# A helical minibinder against holo-[acyl-carrier-protein] synthase

We start with a 74-residue minibinder that lays two of its three helices across the β-strands of its target, holo-[acyl-carrier-protein] synthase from Erythrobacter litoralis.

The target: MIIGLGSDLCNIERIQNSLDRFGERFENRVFTEIERAKARRRPFTIAGTYAKRFAAKEAFSKAVGTGFRRGVFMKDIGVVNARSGAPTLALTGGAAIRLAELLPDGHEASIHLTLTDDHPWAQAFVIIEAHRI

The starting design: MSIIDFLLATLKILARIFKENEKNISKESLKLFQEGLDILDKIFKEFFESKDDSKVDEFKRERRKLRRDLKKAA

Here is the predicted structure of the unmutated complex.
């Protein structure tokens, strides 16, 4: 069953401006170590890579119905790749707690993440599926 | 991936989850499927309302099928 979903549209140039103005302070506040390593691997596309991850965090916050309140921080919502290579989310801290609150007893969650960056826009769509164990 | 590939991939995920659960779908989950389709429609209209493309045609067909199936489940 689906227990939450959300999407977000992020302007890549807005992310570039934040990088230009705040540098590592912006990167460290918003992105995980894995996300920063991924983005820095290809410096020419760094703003697009970050914009997709920013959109994914926003989409997740909508999917769980809280936004970035009640202990849910952007760093708690990390974009990672599954063994298949498909993007997904790794949750820690308040984000993990919030997902557990939504999850029915005897269920586990699957997070489906779709991403695109078609300049100047990055988009993310998050679908939270619950499966009976 | 392109925006049309993004729309197609997301729609196929929704359709698969619906198919796996259609016999035991809750009203709450059904509303979320409908909300998901409405979001996809808004993105599609913003980028593709007048375009003629085989992937655009595929998206329109799959969307129409899922909306029909959701209406039957309501």
């Amino acid at each position: 069953m689906i227990i939450g979903l959300g999407s977000d549209l992020c302007n890549i140039e807005r992310i570039q401006n934040s990088l230009d103005r705040f540098g590592e302070r912006f990167e460290n506040r918003v992105f995980t170590e894995i996300e920063r390593a991924k983005a820095r691997r290809r410096p020419f596309t760094i703003a697009g890579t970050y914009a997709k991850r920013f959109a994914a965090k926003e989409a997740f916050s909508k999917a769980v119905g809280t936004g970035f309140r009640r202990g849910v921080f952007m760093k708690d919502i990390g974009v990672v790749n599954a063994r298949s290579g498909a993007p997904t989310l790794a949750l820690t801290g308040g984000a993990a707690i919030r997902l557990a609150e939504l999850l029915p007893d005897g269920h586990e969650a699957s997070i489906h993440l779709t991403l695109t960056d078609d300049h100047p826009w990055a988009q993310a769509f998050v679908i939270i599926e619950a499966h009976r164990i | 991936m392109s925006i049309i590939d993004f729309l197609l991939a997301t729609l196929k995920i929704l359709a698969r989850i619906f198919k796996e659960n259609e016999k035991n779908i809750s009203k709450e989950s059904l509303k979320l499927f409908q909300e998901g389709l409405d979001i996809l429609d808004k993105i599609f209209k913003e980028f593709f309302e007048s375009k003629d493309d085989s992937k655009v045609d595929e998206f329109k067909r799959e969307r129409r099928k899922l909306r029909r199936d959701l209406k039957k489940a309501a």

On the binder's first helix, Phe6 settles among target residues including Thr114, Thr116 and Phe125, while Thr10 hydrogen-bonds to Thr114. The second helix runs from the target's Ile2 past Phe125 to Trp121. All structures and outcomes here come from computational prediction, so real binding may differ.

We compare each candidate with its parent, the best design so far.

## 1. L32I/G36F

In helix 2, binder Leu32 rests on target Ile2, Ile3 and Leu5, while binder Gly36 grazes target Leu5 and Phe125. For the L32I/G36F variant, predicted binding strength shrinks sharply, and the parent stays. No reliable pose emerges. Perhaps a ring cannot fit where glycine sat, but we cannot separate the two mutations.

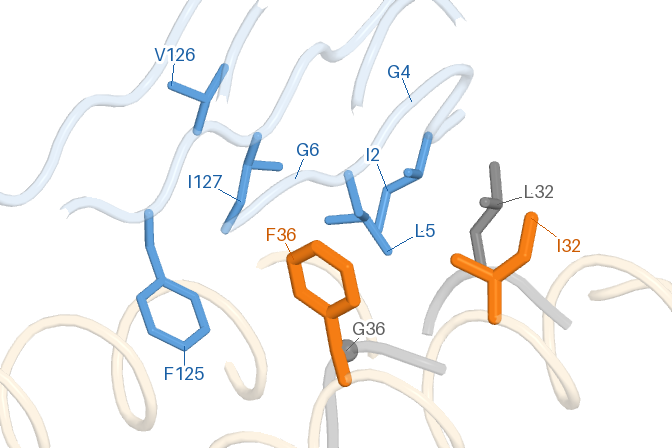
L32I/G36F, with old side chains in gray, new ones in orange, and target residues including Ile2, Leu5 and Phe125 in blue. Here and below, any dashes link polar atoms that lie close in one sampled model; only those that persist from model to model count as bonds in the text.

## 2. F6Y/S29L/L40K

Binder Phe6 covers the target's Thr114–Thr116 and Gln123–Phe125 stretches. The binder's Ser29 hydrogen-bonds to the backbone of target Ile2, and its Leu40 touches target Phe125. In the F6Y/S29L/L40K variant, the modelled interaction is greatly weakened. The binder finds no convincing placement, so a buried hydroxyl at position 6 and crowding at 29 are only guesses.

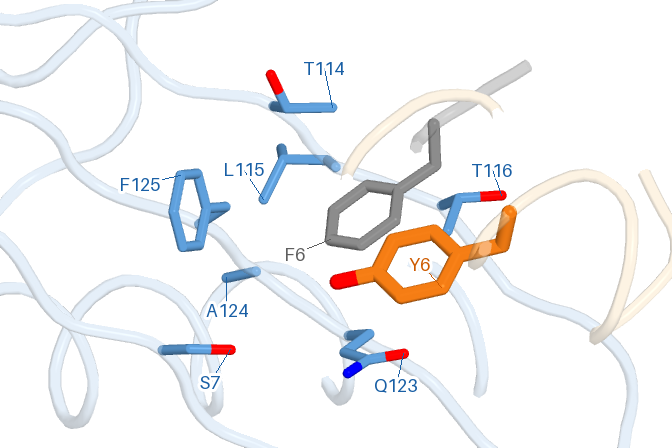
F6Y beside target Thr114, Thr116, Gln123 and Phe125.

## 3. I13L/S29F/G36V

Binder Ile13 contacts target His112 and Ile127; the small Ser29 and Gly36 face target Ile2 and Leu5, respectively. With I13L/S29F/G36V in place, the binder is predicted to fall far below the parent. There is no trustworthy pose to inspect, but enlarging two small residues could lift helix 2 off the strands.

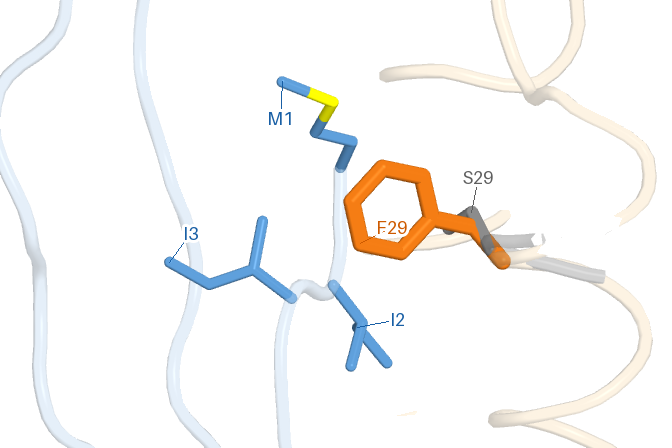
S29F, laid onto the parent's pose, near target Met1, Ile2 and Ile3.

## 4. N21S/G36K

Binder Asn21 hydrogen-bonds to the backbone of target Met1, and binder Gly36 skims target Leu5 and Phe125. We evaluate N21S/G36K, and the result is a far looser predicted binder than the parent. Its placement is uncertain. Crowding at position 36 is again plausible, now with a charge beside nonpolar side chains.

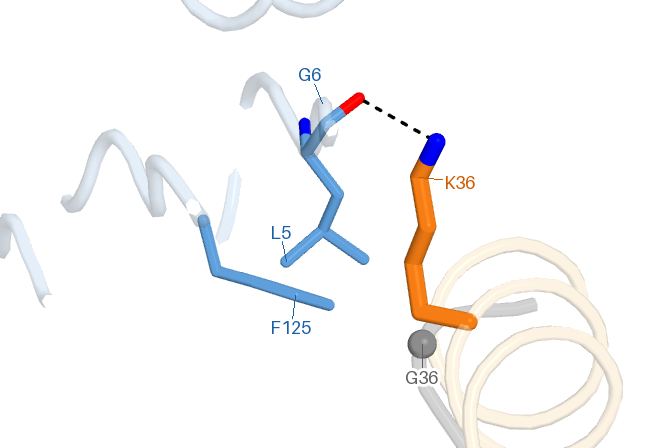
G36K near target Leu5, Gly6 and Phe125.

## 5. F6V/S29L

We return to binder Phe6, lying across the strands, and Ser29, bonded to target Ile2. For the F6V/S29L variant, computed binding strength drops steeply, with no dependable pose. Valine probably covers too little of the ring's site, although S29L, shared with candidate 2, could also be responsible.

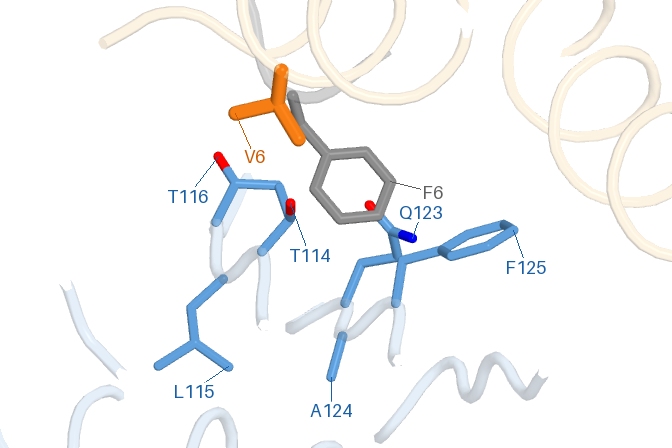
F6V beside target Thr114, Thr116 and Phe125.

## 6. I17L/E20R/E46R

Binder Ile17 touches target Ile2 and Glu129. The binder's Glu20 sits near that same glutamate, and its Glu46 has no stable partner. In the I17L/E20R/E46R variant, the predicted interaction is strengthened, and this becomes the parent.

Arg20 forms a salt bridge with target Glu129, Leu17 meets target His112, and Arg46 reaches target Leu9. Binder Ile3 gains a backbone hydrogen bond to target Asp118, while Ile13 leaves target Ile127. Turning charge repulsion into attraction is the likeliest explanation, though E20R is not tested alone.

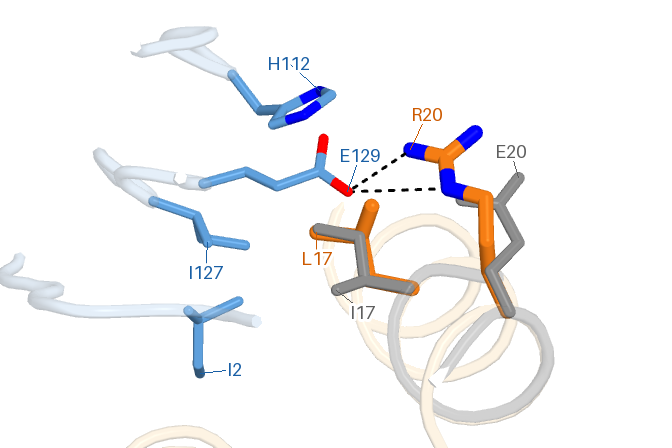
I17L/E20R with target Ile2, His112, Ile127 and Glu129.

## 7. F33G/L40Y

Binder Phe33 leans on target Ile2, and Leu40 on target Phe125. With F33G/L40Y in place, the binder is expected to underperform the parent by a wide margin. Tyr40 still meets Phe125, but Gly33 makes no lasting contact, and binder Thr10 now touches target Thr114 without its hydrogen bond. Removing the ring may cost nonpolar packing, and either mutation could shift the helices.

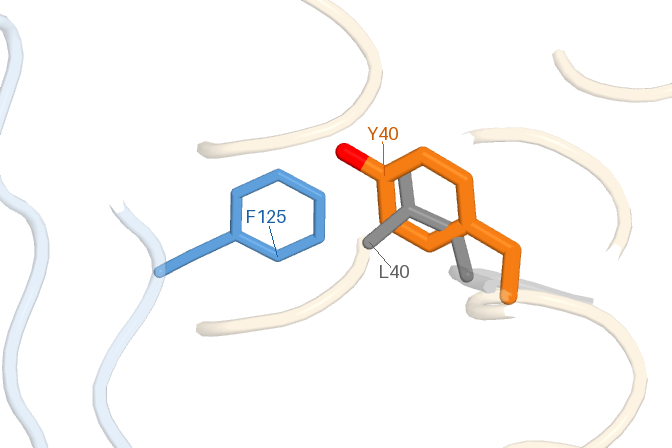
L40Y beside target Phe125.

## 8. I3M/N21E

These mutations lie at opposite ends of helix 1, where binder Ile3 contacts target Asp118 and Asn21 bonds to the backbone of target Met1. The candidate is I3M/N21E, and it is a tighter predicted binder than the parent, so we carry both forward.

Met3 keeps the Asp118 contacts and adds target Thr116 and Gln123, plausibly because methionine is longer and more flexible. Glu21 lies against target Met1 and bonds to the backbone of target Ile2, which binder Ser29 releases. Binder Ile43 also reaches Gln123. Either mutation could supply the gain.

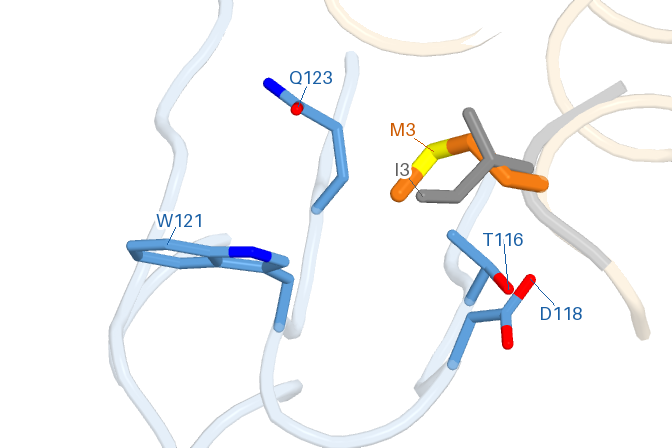
I3M with target Thr116, Asp118, Trp121 and Gln123.

## 9. F6G/S29W

Binder Phe6 still spans the strands, while Ser29 now only brushes target Met1 and Ile2. For the F6G/S29W variant, predicted binding strength falls dramatically. Trp29 contacts target Met1, but Gly6 hardly reaches target Thr114 and Thr116. Binder Met3 loses Thr116, and Leu17 loses target His112, suggesting that helix 1 sits less well without its aromatic anchor.

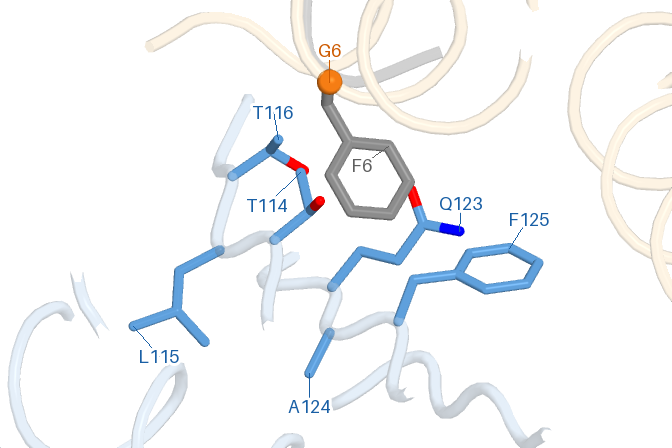
F6G beside target Thr114, Thr116 and Phe125.

## 10. L32K/G36A

Binder Leu32 lies over target Ile2, Ile3 and Gly4, with Gly36 just reaching target Leu5 and Phe125. In the L32K/G36A variant, the modelled interaction is roughly preserved, and the parent stays. Lys32 contacts target Ile2 and Leu5, Ala36 meets Leu5, and binder Glu21 loses its hydrogen bond. Lysine's hydrocarbon stem can probably stand in for leucine, and position 36 seems to have room for a methyl group.

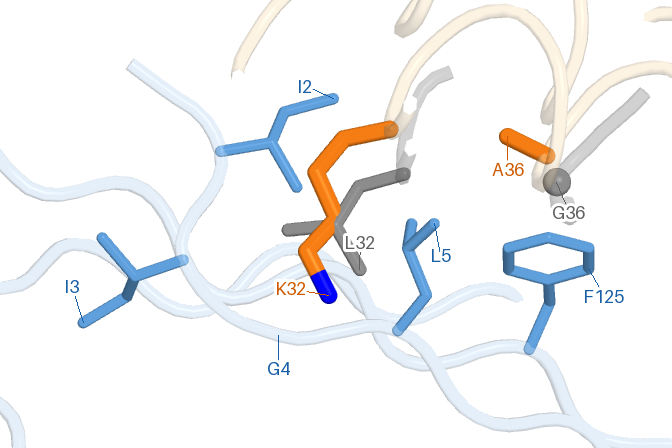
L32K/G36A with target Ile2, Ile3, Gly4, Leu5 and Phe125.

## 11. M1A/K65R

The binder's Met1 touches target Thr116 and makes a backbone hydrogen bond to it; its Lys65, in helix 3, has no regular target contact. With M1A/K65R in place, the binder is predicted to roughly match the parent, which we keep. Ala1 loses the packing but retains the bond, so the methionine side chain seems dispensable.

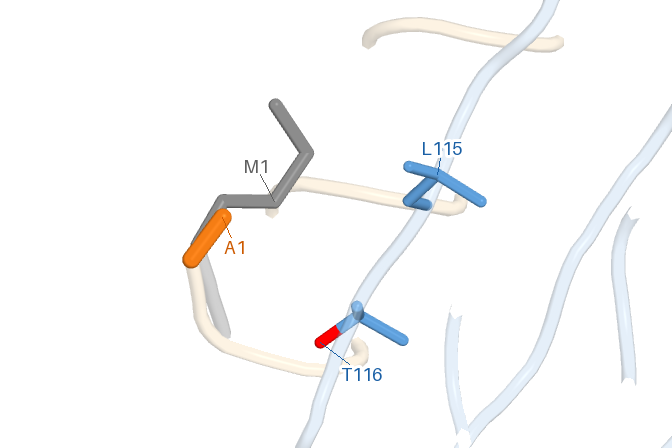
M1A beside target Leu115 and Thr116.

## 12. I13D/L40E

Binder Ile13 rests against target His112, and Leu40 against target Phe125. Here we assess I13D/L40E, and predicted binding is about as tight as the parent's, so neither is adopted. Asp13 only skirts target Thr114 and Ile127, while Glu40 keeps the Phe125 contact. Helix 1 contacts rearrange, with binder Met3 trading target Thr116 and Gln123 for Trp121. Both mutated sites may be exposed enough to keep a charge in water.

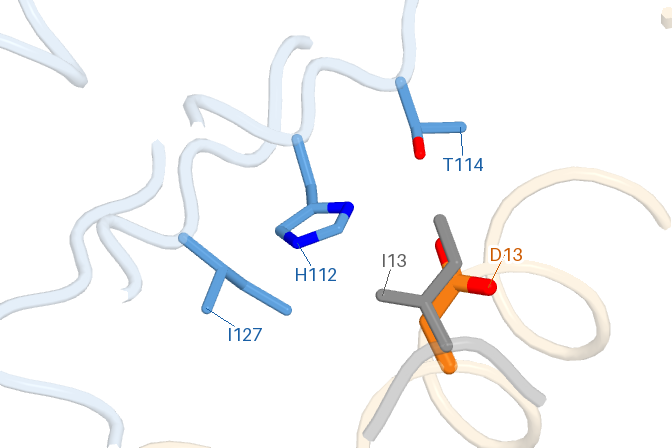
I13D near target His112, Thr114 and Ile127.

## 13. S50N/K51A

Ser50 and Lys51 occupy a binder loop and make no consistent target contact. For the S50N/K51A variant, predicted binding strength grows, giving us a new parent. Neither new residue engages the target, so the contacts do not explain the gain.

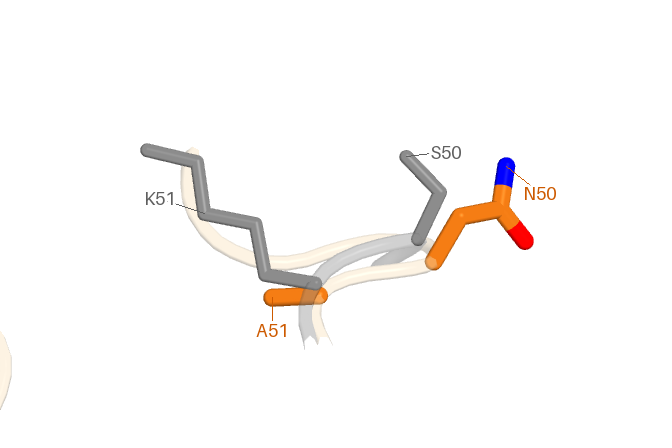
S50N/K51A, with no target residue close enough to draw.

## 14. M1A/E21N

Binder Met1 sits on target Thr116, while Glu21 touches target Met1 and bonds to the backbone of target Ile2. In the M1A/E21N variant, the computed interaction is essentially preserved, and the parent remains. Ala1 keeps its backbone bond, Asn21 bonds to target Met1, and binder Ser29 recovers Ile2, though the binder's Leu14 and Arg46 lose contacts. This reversal hints that Met3 mattered more than Glu21 in candidate 8.

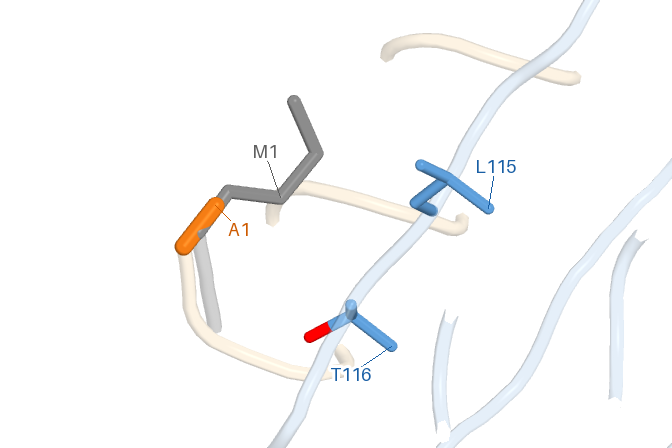
M1A with target Leu115 and Thr116.

## 15. F33K/F47L

On helix 2, binder Phe33 contacts target Ile2, and Phe47 contacts target Leu9 and Trp121. With F33K/F47L in place, the binder is predicted to trail far behind the parent. Lys33 still reaches Ile2, but Leu47 has no steady partner, and the binder's Glu35 and Arg46 lose target Leu5 and Leu9, respectively. Leucine may be too short to replace the ring, though F33K may share the cost.

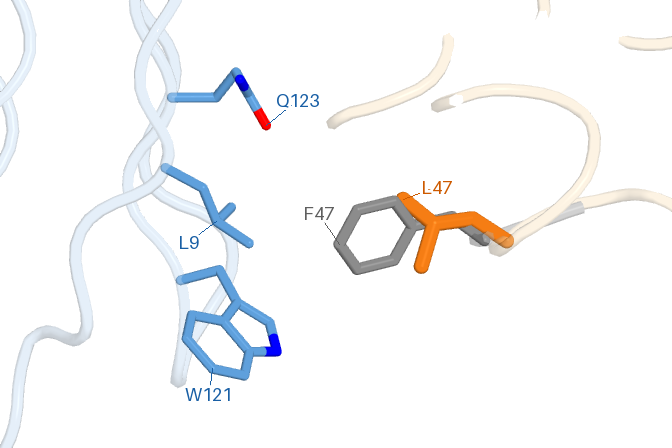
F47L near target Leu9, Trp121 and Gln123.

## 16. R46E/R63L/L66F

Binder Arg46 touches target Leu9, whereas Arg63 and Leu66, in binder helix 3, have no persistent target contacts. We test R46E/R63L/L66F, and it is expected to bind about as tightly as the parent, which stays. Glu46 scarcely reaches Leu9, the helix 3 positions remain unengaged, and binder Ile13 regains target Ile127. Candidate 6 therefore probably owed more to its helix 1 mutations.

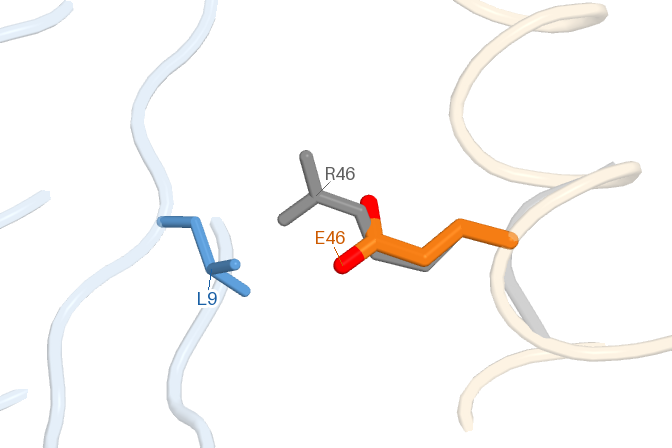
R46E beside target Leu9.

## 17. E21T/I43E

Binder Glu21 engages target Met1 and Ile2, and Ile43 lies against target Gln123. For the E21T/I43E variant, predicted binding strength persists at about the same level, and we keep the parent. Thr21 only grazes Met1, binder Ser29 bonds to Ile2 again, and Glu43 retains Gln123, while binder Leu14 loses target Ile127. Serine may compensate for the missing bond, and a polar glutamine plausibly accepts either neighbour.

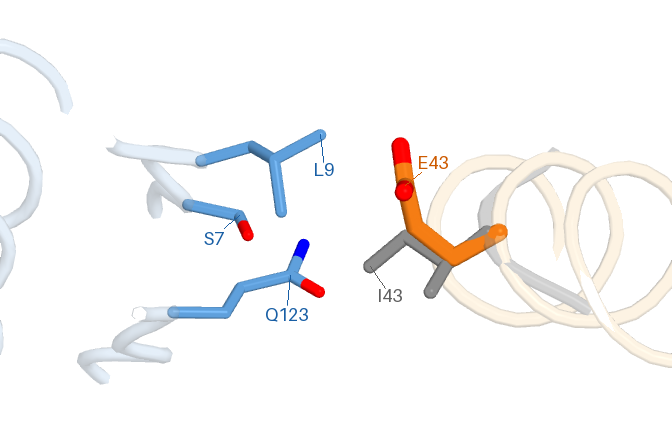
I43E with target Ser7, Leu9 and Gln123.

## What this target wants

The best design is candidate 13, carrying I3M/I17L/E20R/N21E/E46R/S50N/K51A. It is predicted to bind far better than the start, with a confidently modelled interface.

Its sequence: MSMIDFLLATLKILARLFKREEKNISKESLKLFQEGLDILDKIFKRFFENADDSKVDEFKRERRKLRRDLKKAA

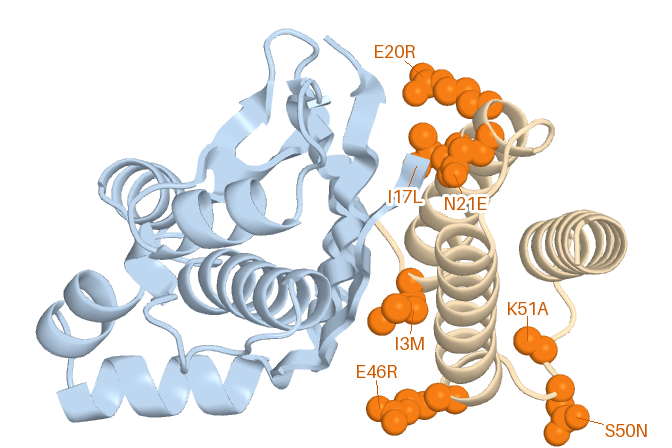
The final complex, with the target in pale blue, the binder in pale orange, and side chains that differ from the start as orange spheres.

The predictions favor largely nonpolar coverage of the target's strands, supported by a few polar bonds. Because the mutations come in groups, each position's role remains an inference. On binder helix 1, the favored pattern is a flexible Met3 near target Thr116 and Asp118, a phenylalanine ring at 6, Thr10 bonded to target Thr114, leucines at 14 and 17, and a positive Arg20 facing target Glu129. On helix 2, it is aromatic Phe33 on target Ile2 and Phe47 on target Leu9 and Trp121, with Ile39 and Leu40 over target Phe125.

Binder positions 1, 13, 21, 32, 40, 43 and 46 tolerate at least some substitutions, and the loop pair Asn50 and Ala51 helps for reasons we cannot see. The predictions favor keeping serine at 29 and glycine or alanine at 36. They argue against bulk at either site, against replacing the interface phenylalanines, and against a negative charge facing target Glu129.